The target is an ADP-ribosyltransferase domain-containing protein from Vibrio, or possibly one domain of it.

Target sequence: KILKSDIKFLSGNMPKLVKDAAKAFYTPSEIDITTMRGCGMTEEGITALLEGMDKQTTYKVSQFFSTTSNEIIANNFSEKHSGYGKTKVLFKVKGNSSSPVIVKNGLQFGDNERERLYSPHAHFVVTHASKSGATFHFTLQEVSKTNNAEVLPH

The starting design is a 76-residue minibinder with two helices: SNGAGLTPEEREEIRRMAEDLKRQYNRLLEELDRVEAAIFQANGEERRRLEAEARELLVEMNGYFIVYRELKRMLQ

Predicted structure:
């Protein structure tokens, strides 16, 4: 929901809003945190991940990689983004370089999504895969960056 | 939808703001690529300096990404 006063506020305050959002991004945790990501994937992408697990392929994400600590939210995203050639996938994501999204930038969305973002080029290996019903489950374990990672398939 | 009460002019202003943010994000991503390439060839103090630079780029990029995403949500 957008009011005309909100547009003027955004236009007049854009540099501050960006700076405040940037300040909410802070250092990775000292220990691994487990979060989840729901999405839809093509059969080709799923096959690539299964083969990558066998080969111990290191993957990187090419953009910010959104996860949540709320299982209900992750499952809803997998249902929302499946269909039309895409199969439901649930990732369990283990790593220490995600940052919480704390929305105190005037855009008035809270943190009830319990979102944690991995930065572009975070590196992962697949350590577990299973299928439950029509849904594939993968575990991604964050690993040190290398110069030979493949882009995570979709 | 969040954009239902907006005039075409208001929607265009939001689009312009979002595109400017996307442009800044992409500029920083190109710089991040260059810094990361240098990290893999560096050692010691120089490598640590480059790693700090990459982290600062990511912090700024996060700012642009979050606000961009919220503006795009307003247009849905």
């Amino acid at each position: 929901k957008i009011l005309k006063s909100d547009i003027k506020f955004l236009s007049g305050n854009m540099p501050k809003l960006v700076k405040d959002a940037a300040k909410a991004f802070y250092t990775p945790s000292e220990i691994d945190i487990t979060t989840m990501r729901g999405c839809g994937m093509t059969e080709e992408g799923i096959t690539a991940l299964l083969e990558g697990m066998d080969k111990q392929t290191t993957y990187k994400v090419s953009q910010f990689f959104s996860t949540t600590s709320n299982e209900i939210i992750a499952n809803n995203f997998s249902e929302k983004h499946s269909g039309y050639g895409k199969t439901k996938v649930l990732f369990k994501v283990k790593g220490n370089s995600s940052s919480p999204v704390i929305v105190k930038n005037g855009l008035q969305f809270g943190d009830n999504e319990r979102e944690r973002l991995y930065s572009p080029h975070a590196h992962f290996v697949v350590t577990h895969a299973s299928k439950s019903g029509a849904t594939f489950h993968f575990t991604l374990q964050e690993v040190s960056k290398t110069n030979n990672a493949e882009v995570l398939p979709h | 939808s969040n954009g239902a009460g907006l005039t075409p002019e208001e929607r265009e202003e939001i689009r312009r703001m979002a595109e400017d943010l996307k442009r800044q994000y992409n500029r920083l991503l190109e710089e991040l690529d260059r810094v990361e390439a240098a990290i893999f060839q560096a050692n010691g103090e120089e490598r640590r300096r480059l790693e700090a630079e990459a982290r600062e780029l990511l912090v700024e990029m996060n700012g642009y990404f979050i606000v961009y995403r919220e503006l795009k949500r307003m247009l849905q």

The site runs from a largely hydrophobic helical stretch of the target, including Ile7, Met14 and Val18, across Phe25, Phe64 and Leu117, to a polar edge at His121 and Lys145. Nothing here is measured: every structure and every effect on binding is a computed prediction. All mutations are in the binder.

## Variant 1: position 6

Problem: We put phenylalanine in place of Leu6, a loop residue resting against target Ile2 and Ile7. Is predicted binding up, down or flat?

Solution: Flat, so the starting design stays. Phe6 keeps only target Ile7, and the larger ring seems to offer no advantage.

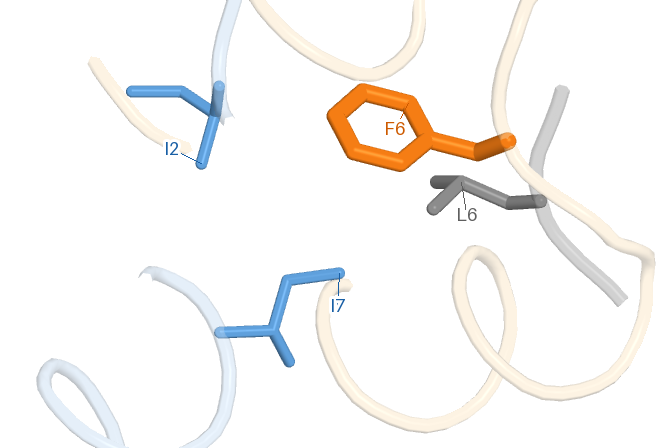
Phenylalanine (orange) in place of Leu6 (gray), with target Ile2 and Ile7 (blue). Only one of the repeated predictions is pictured each time, with dashes for its possible hydrogen bonds; the text follows the consensus of the predictions, so the two can differ.

## Variant 2: position 59

Problem: Judge lysine in place of Val59, which meets target Ala22 and Phe25 from helix 2. Does predicted binding drop?

Solution: No, it climbs, and Lys59 is carried forward. Its partners are unchanged, so the contacts do not explain the gain. Valine, branched close to the backbone, may fit this spot less comfortably.

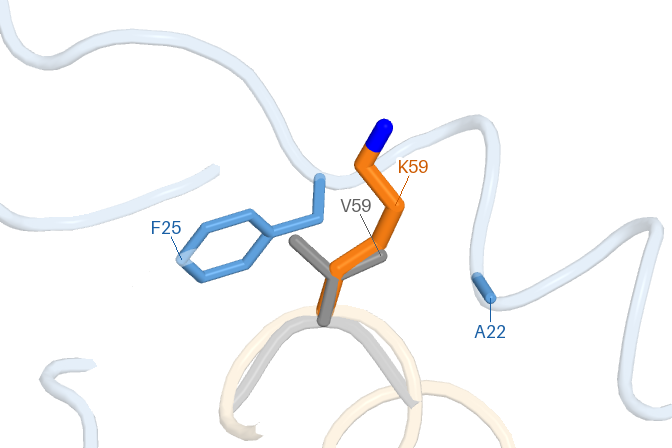
Lysine in place of Val59, with target Ala22 and Phe25.

## Variant 3: position 40

Problem: Phe40, in helix 1, lies against target Lys145, Thr146 and Asn147. Does glutamate in place of Phe40 tend to improve or spoil modelled binding?

Solution: It tends to spoil it. Glu40 only grazes target Asn147, and binder Ile66 loses target Leu117. Despite the nearby lysine, a broad ring apparently serves better than a negative charge.

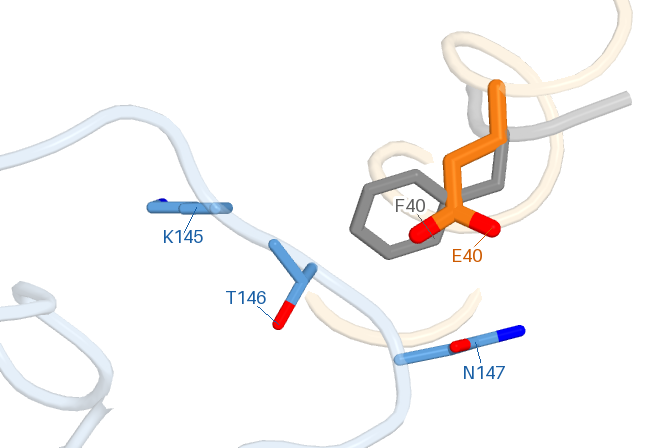
Glutamate in place of Phe40, with target Lys145, Thr146 and Asn147.

## Variant 4: positions 6, 61 and 65

Problem: Take lysine in place of Leu6, valine in place of Met61 and methionine in place of Phe65. Leu6 now brushes target Ile2 and Ile7. In helix 2, Met61 and Phe65 share target Phe64, and Phe65 also reaches target Leu117. Any predicted binding penalty?

Solution: Yes, a penalty. Lys6 skims target Ile7, Val61 skims target Pro120, and Met65 meets target Gln63 and Phe64. Binder Lys59 loses both partners. Thinner coverage of target Phe64 and Leu117 may matter, though no mutation is isolated.

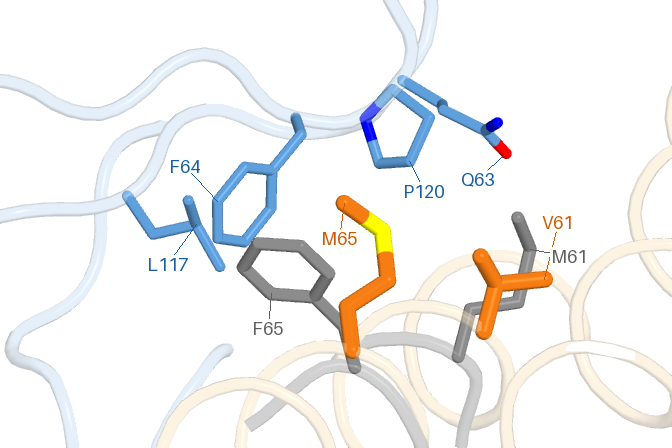
Methionine in place of Phe65 and valine in place of Met61, with target Gln63, Phe64, Leu117 and Pro120.

## Variant 5: position 59

Problem: Lys59 contacts target Ala22 and Phe25. With isoleucine in place of Lys59, how does predicted affinity compare with the best design so far?

Solution: It falls short. Ile59 keeps target Ala22 but trades Phe25 for Tyr26, and binder Asn62 also loses target Phe25. Isoleucine branches as valine does, suggesting that this shape is unwelcome here.

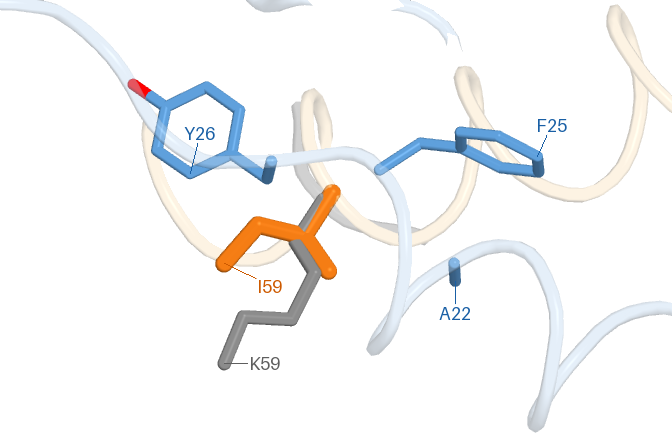
Isoleucine in place of Lys59, with target Ala22, Phe25 and Tyr26.

## Variant 6: positions 7, 21 and 70

Problem: Consider isoleucine in place of Thr7, phenylalanine in place of Leu21 and leucine in place of Glu70. Loop residue Thr7 has no steady partner, Leu21 in helix 1 meets target Met14, and Glu70 in helix 2 meets target Phe109. Is computed binding up, down or flat?

Solution: Far down. The binder cannot be placed on the target with confidence, so there are no reliable contacts to tell us which mutation is responsible.

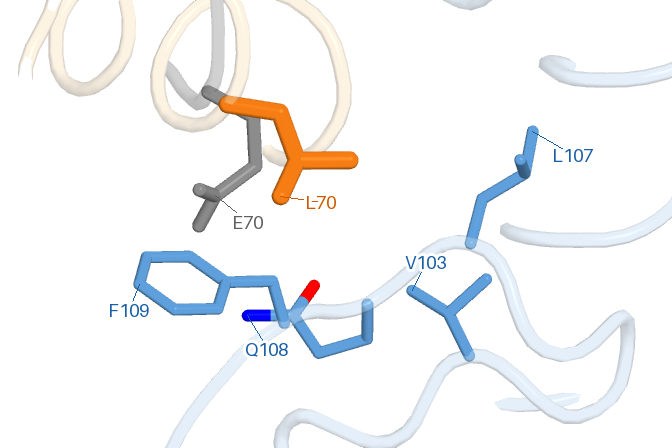
Leucine in place of Glu70, with target Val103, Leu107, Gln108 and Phe109.

## Variant 7: positions 22, 59 and 65

Problem: Judge methionine in place of Lys22, proline in place of Lys59 and isoleucine in place of Phe65. Lys22, in helix 1, lacks a stable contact. Lys59 touches target Ala22 and Phe25, and Phe65 touches target Phe64 and Leu117. Does predicted binding drop?

Solution: Yes, it drops. Pro59 and Ile65 keep those partners, and Met22 brushes target Phe64. However, binder Met61 loses target Phe64 and binder Ile66 loses target Leu117. Looser central packing is a plausible cause, though we cannot blame one mutation.

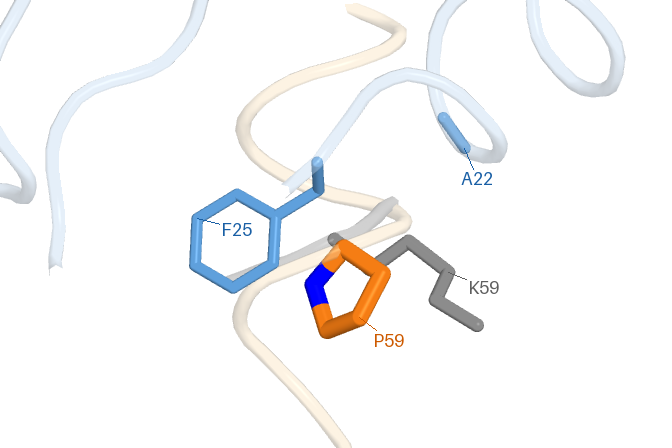
Proline in place of Lys59, with target Ala22 and Phe25.

## Variant 8: position 62

Problem: Asn62, in helix 2, sits against target Phe25 and Phe64. Would you expect lysine in place of Asn62 to improve or spoil binding?

Solution: It is predicted to improve it, and Lys62 is kept. The lysine lies along target Phe64 and Leu117 and hydrogen-bonds to target Ser99 and the Pro100 backbone. Binder Val67 and Glu70 gain target Phe109 and Gln108, respectively. Reach probably matters: a longer side chain can cross hydrophobic surface to find polar partners beyond.

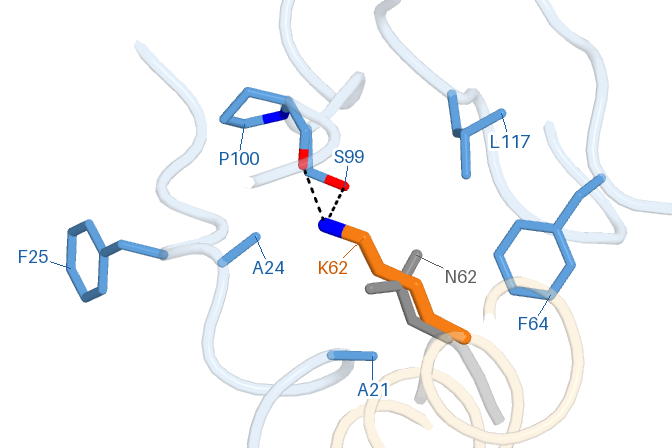
Lysine in place of Asn62, with target residues including Phe25, Phe64, Ser99, Pro100 and Leu117.

## Variant 9: position 5

Problem: Loop residue Gly5 has no lasting contact with the target. Any predicted binding penalty from asparagine in place of Gly5?

Solution: None, and no bonus either, so Gly5 stays. Asn5 grazes target Lys1 and Ile2, probably too lightly to matter. The new contacts of binder Val67 and Glu70 lapse without evident cost.

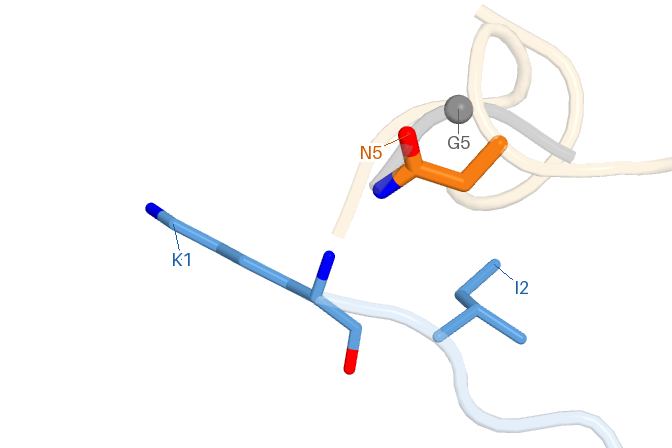
Asparagine in place of Gly5, with target Lys1 and Ile2.

## Variant 10: positions 53, 59 and 72

Problem: Helix 2 receives arginine in place of Glu53, proline in place of Lys59 and methionine in place of Lys72. Only Lys59 has a steady partner, now just target Ala22. How does predicted affinity compare with the best design so far?

Solution: It comes out ahead, and all three mutations are carried forward. Pro59 meets target Phe25, while Arg53 and Met72 make no steady contact. In helix 1, Leu29 gains target Pro120, Leu32 gains target His121, and Asp33 takes over from Glu36 in hydrogen-bonding to that histidine. The binder may settle differently, but no single mutation can take the credit.

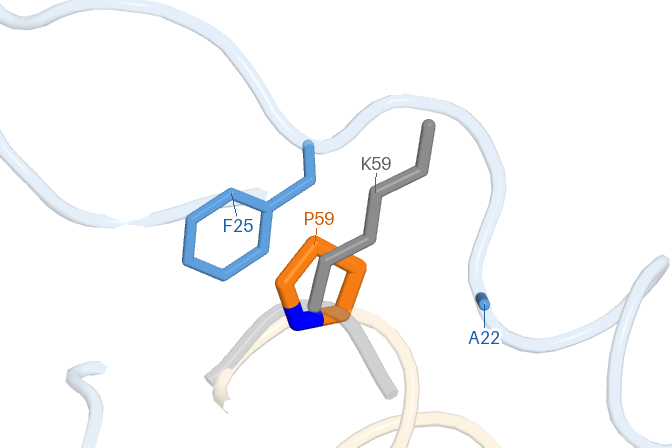
Proline in place of Lys59, with target Ala22 and Phe25.

## Variant 11: position 62

Problem: Lys62 now touches target Phe25, Phe64 and Leu117, and hydrogen-bonds to target Ser99 and the backbones of Lys23 and Pro100. With tyrosine in place of Lys62, is modelled binding up, down or flat?

Solution: Flat, so Lys62 stays. Tyr62 keeps the three hydrophobic partners and the bond to target Pro100, loses the other bonds, and adds target Ala21 and Ala24. Length with a polar tip seems more important than charge.

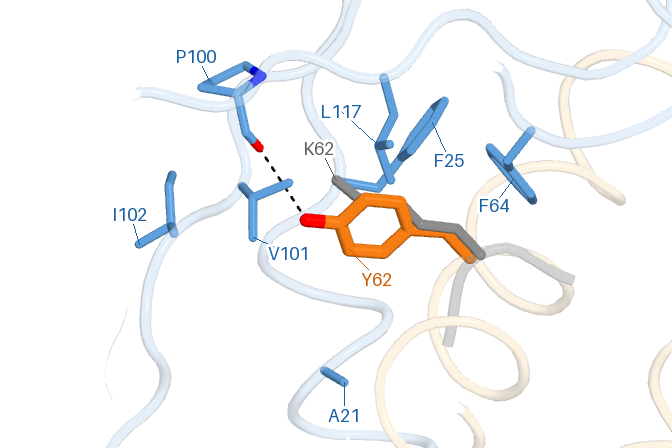
Tyrosine in place of Lys62, with target residues including Ala21, Phe25, Phe64, Pro100 and Leu117.

## Variant 12: positions 65, 66 and 70

Problem: Judge alanine in place of Phe65, serine in place of Ile66 and alanine in place of Glu70, all in helix 2. Phe65 covers target Phe64 and Leu117; Ile66 nestles among target Ala21, Val101, Val103 and Leu117; Glu70 meets target Phe109. Does predicted binding drop?

Solution: Yes, steeply. Ala65 keeps only target Phe64 and Ser66 scarcely reaches its neighbours, though Ala70 retains target Phe109. Binder Tyr25 loses its hydrogen bond to target Gln63. Lost hydrophobic bulk is the likely cause, although the mutations' shares are unknown.

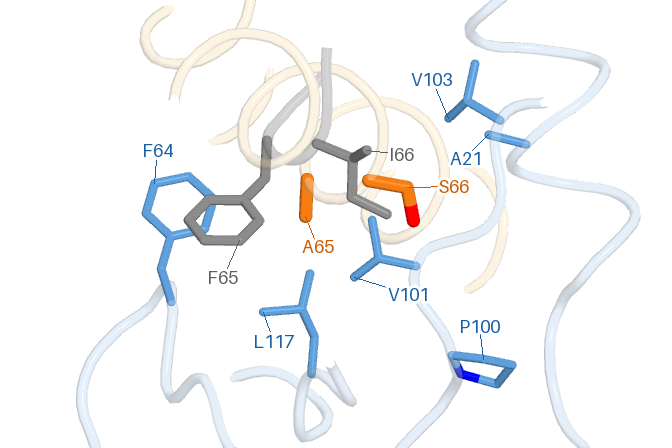
Serine in place of Ile66 and alanine in place of Phe65, with target residues including Ala21, Phe64, Val101, Val103 and Leu117.

## Variant 13: position 6

Problem: Leu6 now rests against target Ile2 alone. Does tyrosine in place of Leu6 tend to improve or spoil computed binding?

Solution: It seems to do neither, and Leu6 stays. Tyr6 reaches both target Ile2 and Ile7, suggesting that extra contact from this loop counts for little.

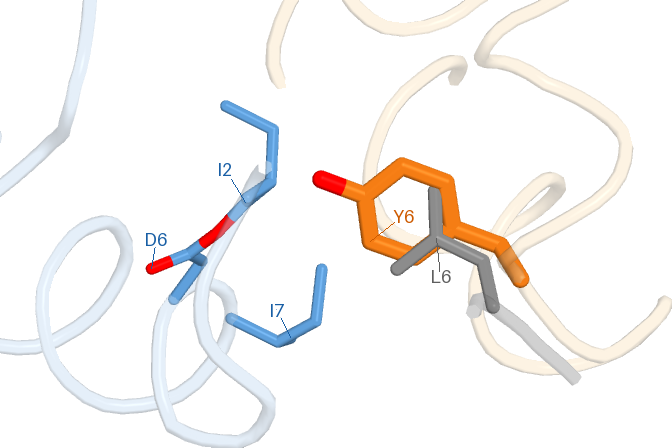
Tyrosine in place of Leu6, with target Ile2, Asp6 and Ile7.

## Variant 14: position 63

Problem: Gly63, in helix 2, lightly brushes target Val18, Ala21 and Ala22. Any predicted binding penalty from valine in place of Gly63?

Solution: None, and no bonus, so Gly63 stays. Val63 presses against target Leu17 and Val18, but binder Leu6 loses target Ile2, and binder Glu10 and Glu13 lose target Ile7. Gains and losses may cancel.

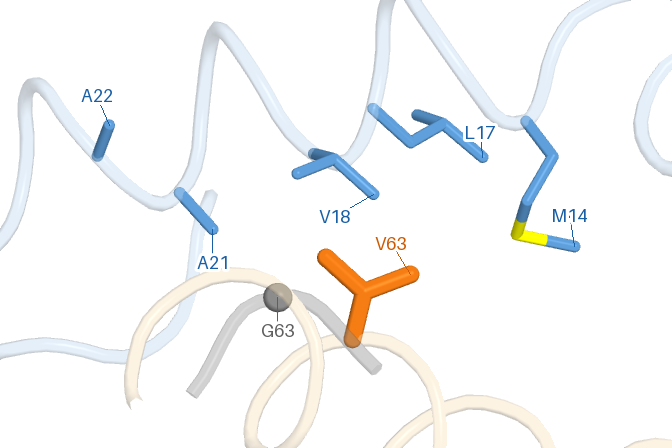
Valine in place of Gly63, with target Met14, Leu17, Val18, Ala21 and Ala22.

## Variant 15: positions 13, 63 and 70

Problem: Take valine in place of Glu13, phenylalanine in place of Gly63 and tyrosine in place of Glu70. Glu13 meets target Ile7 from helix 1, Gly63 skims target Val18, Ala21 and Ala22, and Glu70 meets target Phe109. How does predicted affinity compare with the best design so far?

Solution: It matches closely, and nothing is carried forward. Phe63 spreads over target Met14, Leu17, Val18 and Ala21, and Tyr70 adds a hydrogen bond to target Asp6. Yet Val13 hardly reaches target Ile7, and binder Ile66 loses target Ala21. Added bulk appears merely to redistribute contact.

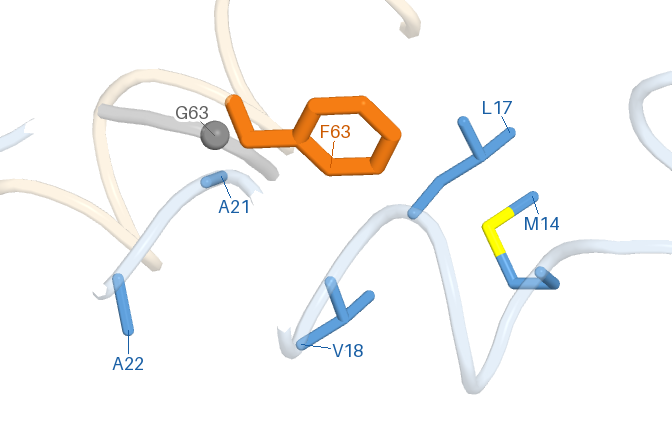
Phenylalanine in place of Gly63, with target Met14, Leu17, Val18, Ala21 and Ala22.

## Variant 16: position 25

Problem: Tyr25, in helix 1, leans on target Phe64 and hydrogen-bonds to target Gln63. With leucine in place of Tyr25, is predicted binding up, down or flat?

Solution: Down. Leu25 only grazes target Phe64 and cannot make the hydrogen bond. Binder Met61 gains target Pro120, apparently too little to replace the ring and its hydroxyl.

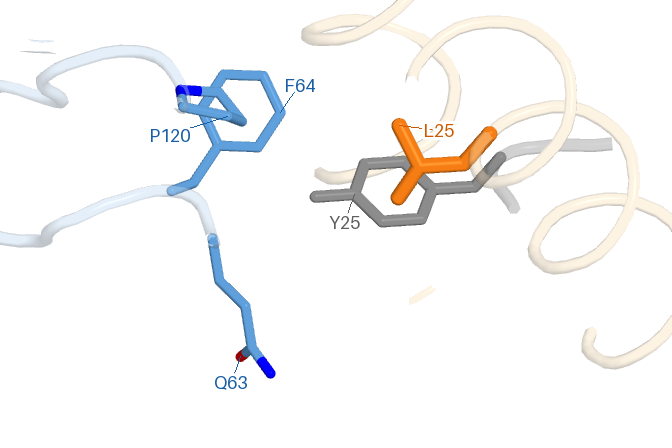
Leucine in place of Tyr25, with target Gln63, Phe64 and Pro120.

## Variant 17: positions 58, 62 and 63

Problem: Judge tyrosine in place of Leu58, asparagine in place of Lys62 and serine in place of Gly63. In helix 2, Leu58 meets target Phe25 and Ser119; Lys62 crosses target Phe25, Phe64 and Leu117 to bond with target Lys23, Ser99 and Pro100; Gly63 brushes the target helix. Does predicted binding drop?

Solution: Yes, sharply. Tyr58, Asn62 and Ser63 hydrogen-bond to target Lys145, Ser119 and the Ala22 backbone, respectively. However, position 62 loses its former bonds and target Leu117, while binder Ile66 and Val67 lose target Ala21 and Val18, respectively. Shorter reach at 62 probably contributes, as variant 8 suggests, but the other mutations may too.

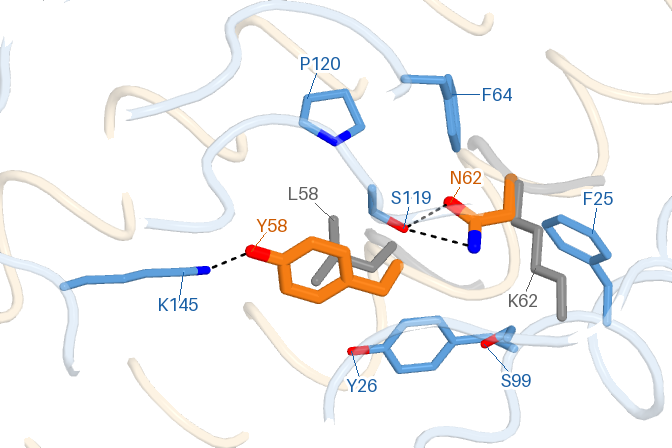
Asparagine in place of Lys62 and tyrosine in place of Leu58, with target residues including Phe25, Phe64, Ser99, Ser119 and Lys145.

## What this target wants

The best design overall is variant 10, predicted to bind far better than the start. It carries arginine in place of Glu53, proline in place of Val59, lysine in place of Asn62 and methionine in place of Lys72.

Final sequence: SNGAGLTPEEREEIRRMAEDLKRQYNRLLEELDRVEAAIFQANGEERRRLEARARELLPEMKGYFIVYRELMRMLQ

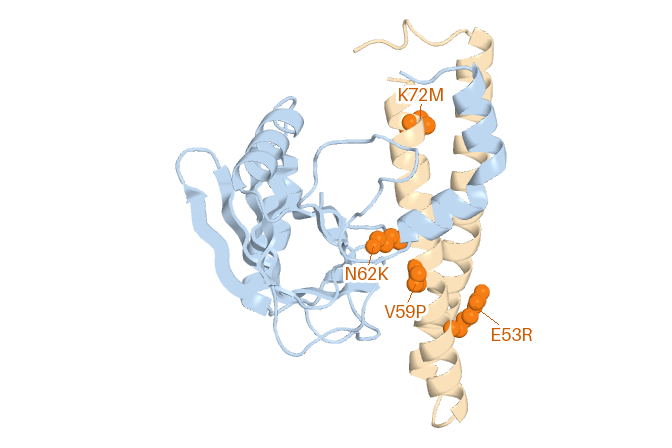
The final complex, with the target pale blue, the binder pale orange and side chains that differ from the start as orange spheres.

The predictions favor thorough coverage of target Phe64 and Leu117. Single mutations support a long, polar-tipped side chain at binder position 62, either lysine or tyrosine, along with tyrosine at 25 and phenylalanine at 40, beside target Lys145. Combined mutations suggest, less directly, keeping large hydrophobic residues at binder positions 61, 65 and 66. At 59, lysine is favored over valine and isoleucine, while proline is supported only alongside Arg53 and Met72 in a design carrying Lys62.

Extra bulk at binder positions 5, 6 and 63 brings no predicted gain. The predictions argue against shrinking the central side chains or putting glutamate at 40, and new hydrogen bonds elsewhere need not make up for lost contact at the centre.